The target is a translationally-controlled tumor protein homolog from Dikarya.

Target sequence: MKLYKDILTGDDVFTDANPIQLVDDIAYEVDCAMITIGSVNVDTGANASAEEAEEGVDDQAVQVNNVVDSCKLQPTNFDKKSYLTYLKGYMKAVKKELESTNPGRVEGFEKGAAAFAKKIVNNFKNYEFYTTESMNPDGIVLLLNYREDGVTPFFTVWKDGLKEEKL

Starting nanobody, numbered sequentially along the chain: QVQLQESGGGLVQPGGSLRLSCAASGSIIIGLEMGWYRQAPGKQREQVATIFLFGFTNYADSVKGRFTISRDNAKNTVYLQMNSLKPEDTAVYYCNAEYSTDSEPNEGSWGQGTQVTVSS

The predicted pose of the binder on its target:
Amino acid sequence: MKLYKDILTGDDVFTDANPIQLVDDIAYEVDCAMITIGSVNVDTGANASAEEAEEGVDDQAVQVNNVVDSCKLQPTNFDKKSYLTYLKGYMKAVKKELESTNPGRVEGFEKGAAAFAKKIVNNFKNYEFYTTESMNPDGIVLLLNYREDGVTPFFTVWKDGLKEEKL
Amino acid sequence: QVQLQESGGGLVQPGGSLRLSCAASGSIIIGLEMGWYRQAPGKQREQVATIFLFGFTNYADSVKGRFTISRDNAKNTVYLQMNSLKPEDTAVYYCNAEYSTDSEPNEGSWGQGTQVTVSS
């Protein structure tokens, strides 16, 4: 199993337990699943009087995105201007890292990032935005959208902002 | 609506230098990319240099090392410093800007062009 981490913060982003597709050699698309979590069963700890089996019925089970849940991703908000302002700083930080670790990638990253940013702007209203667990304002931001079936969520995540760790 | 005004063209001897300016006016909500293109008589318009909103630059192979694009965001102006000019650099130079508004796809604007002539 591979864990993908933010190269700038070290935070977890996603794992290859979810389907991953590379797009335009610049971004991963990670298909998510909605999962049900919640306790609806008896609280056996503190209730000595009868172990009421149905107490949890009022705690409604909730559906959550499995990647959001497993990596503790945090929702955030952007408009076009604030996102592109953020992205300018983020892309400079990633480029600096690439200049040290993989200088041959830099030209492809620069062209790919600029082109992909235009695609994001053209589709901006369809995205929801997430940060990693620490909510570091300089860290990677994930973009959530839905597949054409209208029910399958997927994250778009900048490839060059990630490092892999084998678990 | 964005309007672009080029300036700084002219006649120069081979090996000389010119600095082109492109001043943008009107509303620019988000400027995504600005650049310089050129068109010689009988030829197609070709990209010379671009600068992205991130500060990343791209150059045609024929001008690398001789031309430098830069951007002054405070003045909404993009510059093209052209050094070591050659007769084959003779063309009309056009400024282009690509930008976005809140609900619009990318839009583009072109300047009217400025002539650069390199001859002895």

All structures and changes in binding described here come from computation, not measurement.

## Step 1: L53I

L53I, in the nanobody's CDR2, is predicted to be a large loss for binding. The original leucine rests against target L84, whereas the variant cannot be docked reliably. Isoleucine is just as hydrophobic but branches closer to the backbone, so shape probably matters here. The starting design remains the current lead.

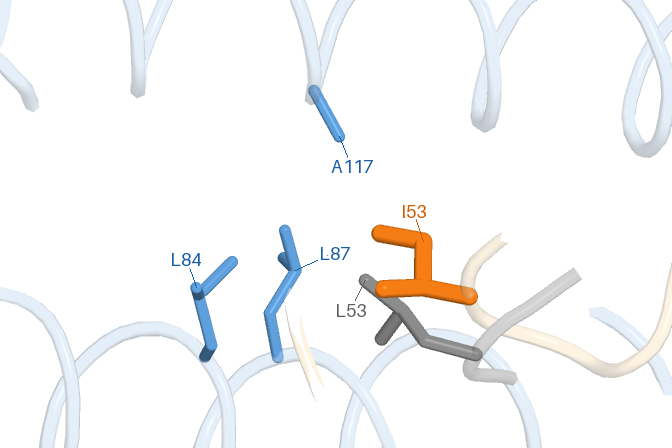
L53I near target L84, L87 and A117, with the old side chain gray, the new one orange and target residues blue. Throughout, dashed lines are the polar contacts of just the one model drawn; a bond that most other predictions lack is treated as absent in the text.

## Step 2: N58D

In the N58D variant, predicted recognition of the target is improved over the current lead. Neither side chain makes a lasting target contact from this CDR2 position. The added negative charge may suit the lysine-rich target surface, though the contacts do not establish that. N58D is carried forward.

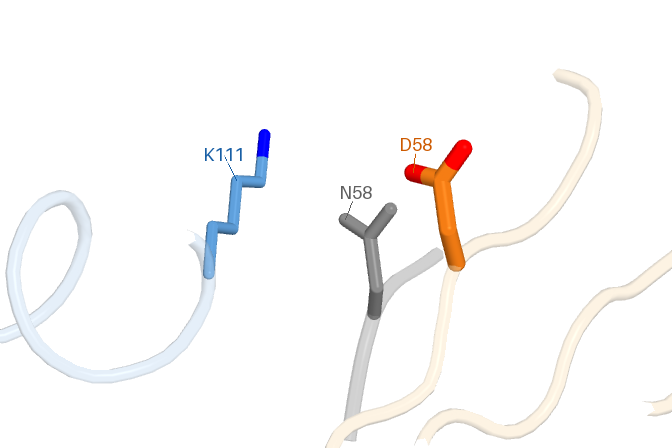
N58D with target K111.

## Step 3: N106S

When N106S is modeled, the complex is strongly destabilized. In CDR3, N106 lies against target N122 and hydrogen-bonds to it, but with serine no dependable binding geometry emerges. Serine can also form hydrogen bonds, yet it may be too short to replace the asparagine. N106 stays.

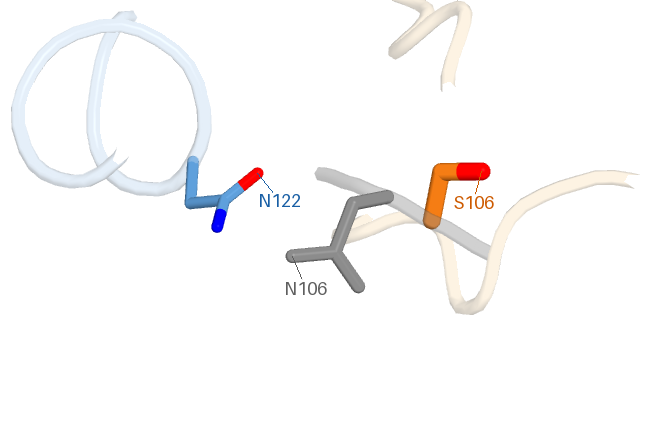
N106S with target N122.

## Step 4: F54M+P105L

F54M+P105L is a large predicted loss for binding. F54, in CDR2, nestles among target L87, K88, M91, A113, A114 and A117, while P105, in CDR3, only grazes target N122. The variant has no trustworthy placement. Flexible methionine may fill this mostly nonpolar patch less well than a flat ring, but the two substitutions cannot be judged separately. Both are dropped.

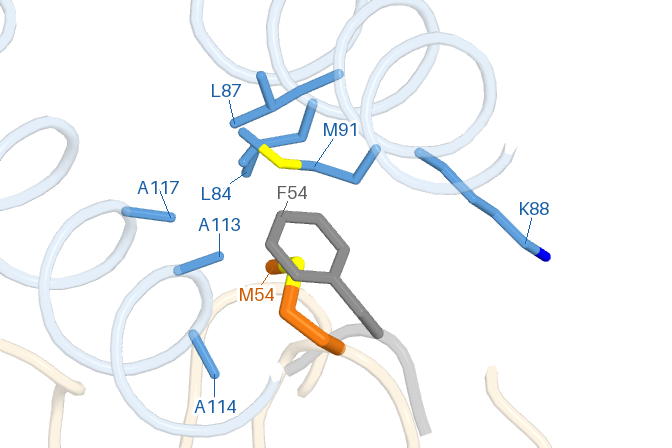
F54M, overlaid on the earlier design's pose, among target L84, L87, K88, M91, A113, A114 and A117.

## Step 5: F54Y+P105H

In the F54Y+P105H variant, predicted recognition is far poorer than in the current lead. Again the binding geometry becomes uncertain, leaving no new contacts to inspect. Tyrosine keeps the ring but adds a hydroxyl, which could be costly to bury among the target's nonpolar side chains. Replacing the proline may also contribute. Neither substitution is kept.

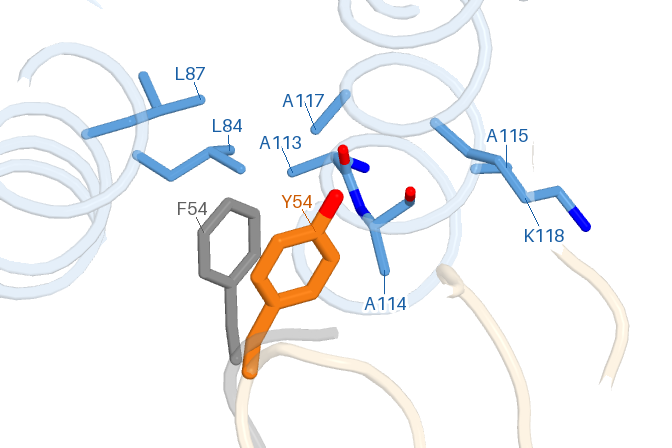
F54Y, overlaid on the earlier design's pose, near target L84, L87, A113, A114, A117 and K118.

## Step 6: I30L+L32T

Modeling I30L+L32T in CDR1 markedly destabilizes the complex. L30 keeps the isoleucine's contact with target L84, which binder L53 also picks up. However, L32 had pressed against target K118 and V121, and the smaller, more polar threonine only brushes V121. That lost packing is a plausible cause, although this pair does not isolate it. The current lead stands.

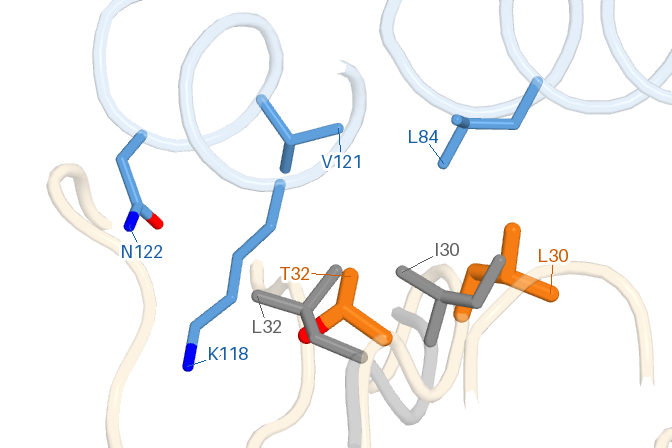
I30L+L32T with target L84, K118, V121 and N122.

## Step 7: I29L+P105E

I29L+P105E is a predicted gain for binding. In CDR1, L29 gives up the isoleucine's contact with target K80, and binder I30 takes it over. In CDR3, E105 skims target N122 just as the proline did. Nearby, binder E104 gains a salt bridge to target K125, and binder N106 gains a hydrogen bond to the backbone of target K118.

The benefit thus appears to come through neighboring residues, and neither substitution can claim it alone. Since proline can be replaced here, suspicion in steps 4 and 5 shifts toward the changes at F54. This variant becomes the current lead.

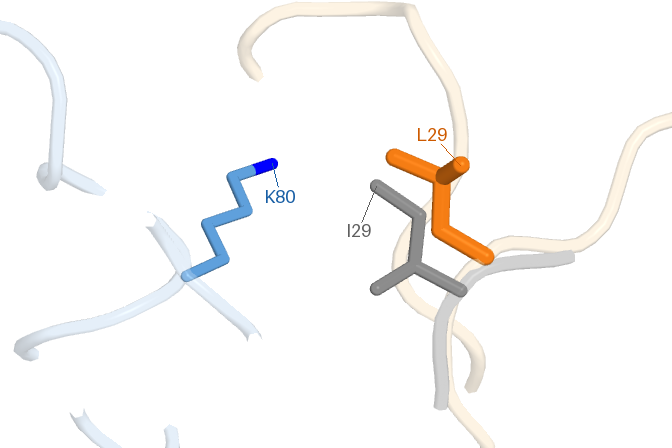
I29L with target K80.

## Step 8: L32F

With L32F, predicted recognition falls far below that of the current lead. The leucine contacts target K118, and the ring reaches V121 as well. Yet binder I30 and S100 lose their hold on target K80, and binder N106 loses a backbone hydrogen bond to target N122. New contacts from binder L29 and F56 apparently do not compensate. The bulkier ring may push the loops out of position, so L32 is retained.

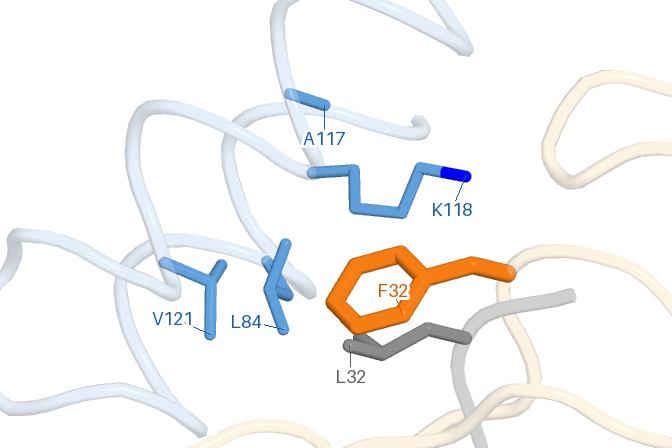
L32F with target L84, A117, K118 and V121.

## Step 9: L32F+F56G

When L32F+F56G is modeled, the complex is greatly destabilized. F32 spreads over target A117, K118 and V121. In CDR2, glycine trades the packing of F56 on target E110 and K111 for a backbone hydrogen bond to E110. Binder I30 and S100 again let go of target K80. L32F alone caused a large predicted loss, so it could account for this one. The pair is discarded.

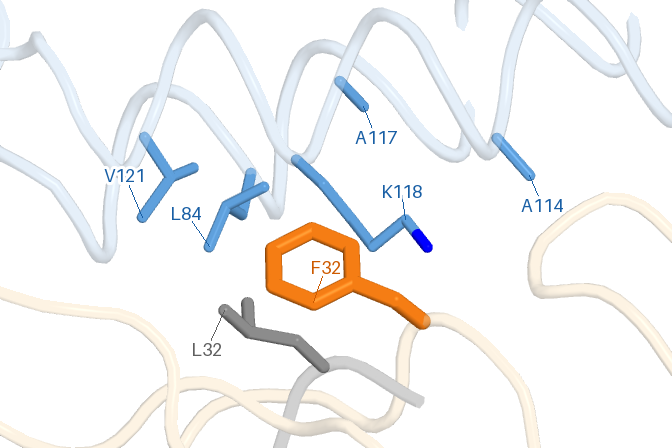
L32F with target L84, A114, A117, K118 and V121.

## Step 10: E98D

E98D, in CDR3, is a predicted loss for binding. The glutamate both lies along target K118 and forms a salt bridge with it, while here the aspartate keeps only the bridge. Binder N106 also loses hydrogen bonds to target K118 and N122, and binder I30 leaves target K80. The shorter acid may require the loop to shift to reach its partner. E98 stays.

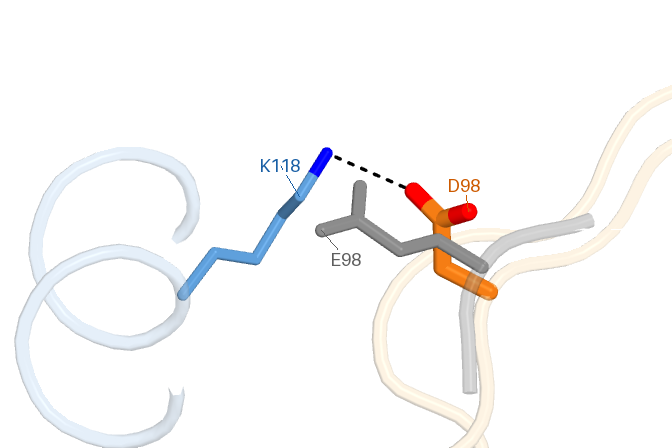
E98D with target K118.

## Step 11: F56G

In the F56G variant, predicted recognition is about equal to that of the current lead. Removing the ring gives up packing on target E110 and K111, leaving a faint touch on E110. Binder F52 moves onto target K111 and binder L53 onto target A114, which may compensate. This result further implicates L32F in step 9. With no clear gain, F56G is not adopted.

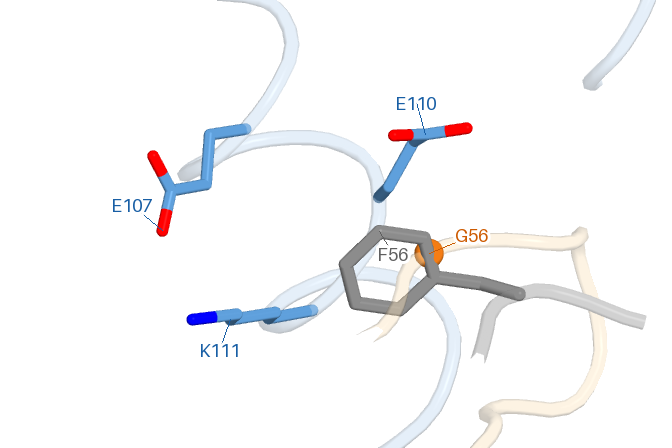
F56G with target E107, E110 and K111.

## Step 12: E107G

Modeling E107G in the binder's CDR3 destabilizes the complex. Neither residue holds a steady target contact, but neighboring N106 loses its hydrogen bond to the backbone of target K118, even as binder L53 gains contact with that lysine. Glycine may loosen the loop, and it also removes a negative charge that could favor this basic surface. The glutamate is kept.

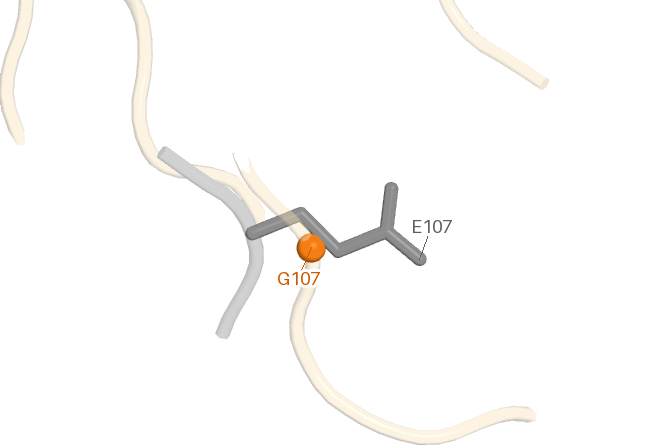
Binder E107G, with no target residue close enough to be drawn.

## Step 13: T57I

T57I is predicted to be a gain for binding. This CDR2 position has no persistent target contact before or after, but binder L53 now meets target A114, and binder F56 reaches target E107. Isoleucine keeps threonine's branching while removing its hydroxyl, and may help seat the loop indirectly. T57I joins the current lead.

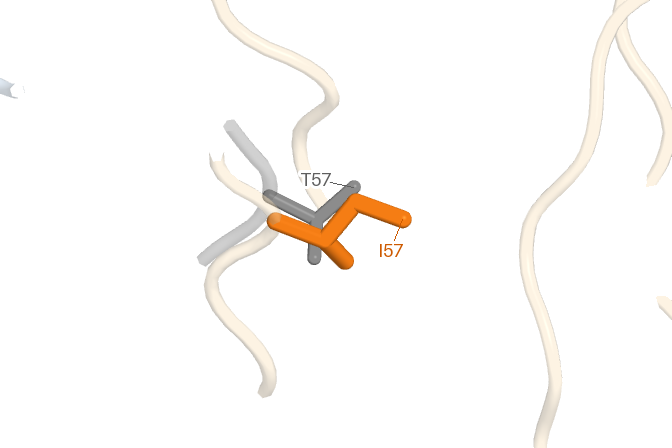
T57I, with no target residue close enough to be drawn.

## Step 14: E98D+S100D

For E98D+S100D, predicted recognition is much poorer than in the current lead. D98 keeps both packing and a salt bridge with target K118. S100, also in CDR3, only grazed target K80 and V121, whereas D100 pairs with K80 and packs against V121. Elsewhere, binder S103 loses a backbone hydrogen bond to target K80, and binder F54 loses target A113.

The contacts do not fully explain so large a drop, but they show that an added salt bridge need not improve a design. E98D was already unfavorable, and the separate effect of S100D is unknown. Both are dropped.

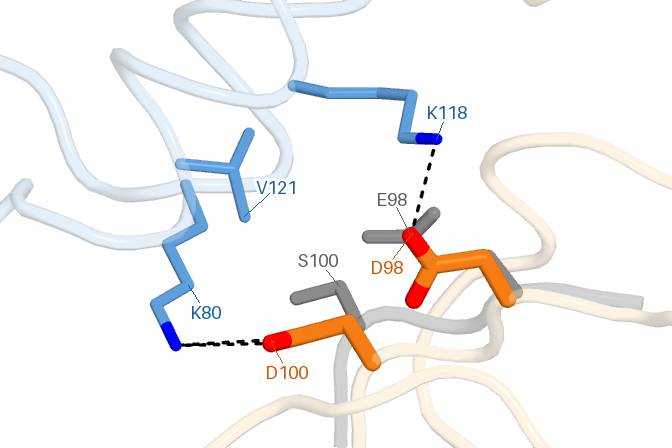
E98D+S100D with target K80, K118 and V121.

## Step 15: L32F+E98D

When L32F+E98D is modeled, the complex is severely destabilized. F32 extends from target K118 to A117 and V121, and D98 retains the glutamate's interactions with K118. However, binder E33 loses its salt bridge to that lysine, and binder L53 leaves target A114. Each substitution was unfavorable alone, and together they may disturb the arrangement around K118. The current lead is unchanged.

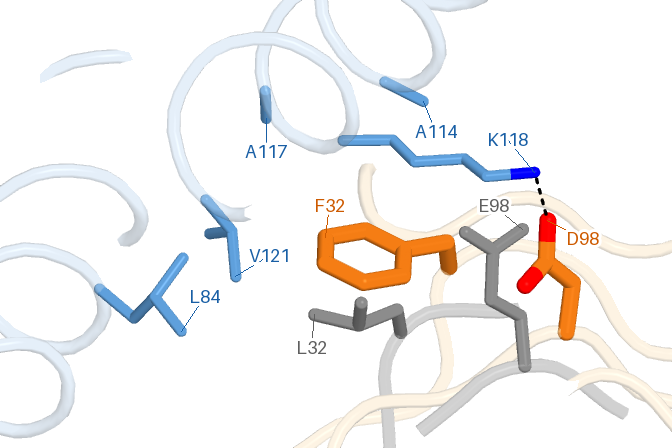
L32F+E98D with target L84, A114, A117, K118 and V121.

## What this target wants

The best design carries I29L+T57I+N58D+P105E and is predicted to bind far better than the starting nanobody, with moderate confidence in its modeled interface.

Final sequence: QVQLQESGGGLVQPGGSLRLSCAASGSILIGLEMGWYRQAPGKQREQVATIFLFGFIDYADSVKGRFTISRDNAKNTVYLQMNSLKPEDTAVYYCNAEYSTDSEENEGSWGQGTQVTVSS

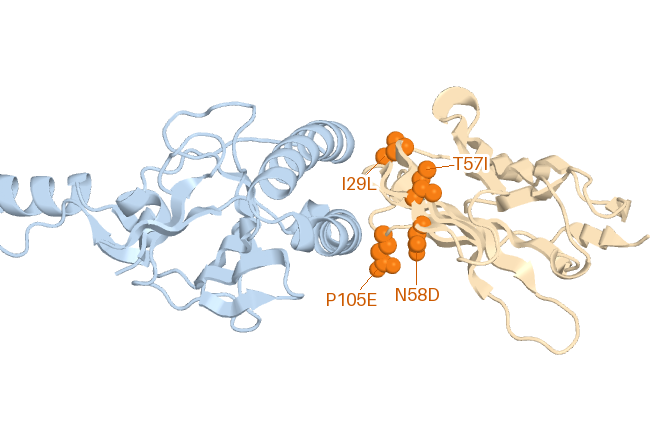
The final complex, with the target pale blue, the binder pale orange and side chains that differ from the start as orange spheres.

The predictions favor a close hydrophobic fit against the target's helices. Binder F54 occupies the patch formed by target L87, K88, M91, A113, A114 and A117. Binder I30 covers target K80, K81 and L84, while L32 and L53 contact target K118 and A114, respectively. Leucine is preferred at both 32 and 53, whereas the ring at 56 appears dispensable.

Around this core, the models favor acids facing the target's lysines: E33 and E98 at K118, E104 at K125, and D58, which in the final complex forms a salt bridge with K111. Binder N106 adds hydrogen bonds to target K118 and N122.

The predictions argue against enlarging binder L32, moving the branch of L53, shortening E98 or N106, putting glycine at binder position 107 and, less directly, replacing F54. The predicted gains come from the edges of the interface, where substitutions appear to add favorable charge or help neighboring residues settle onto the target.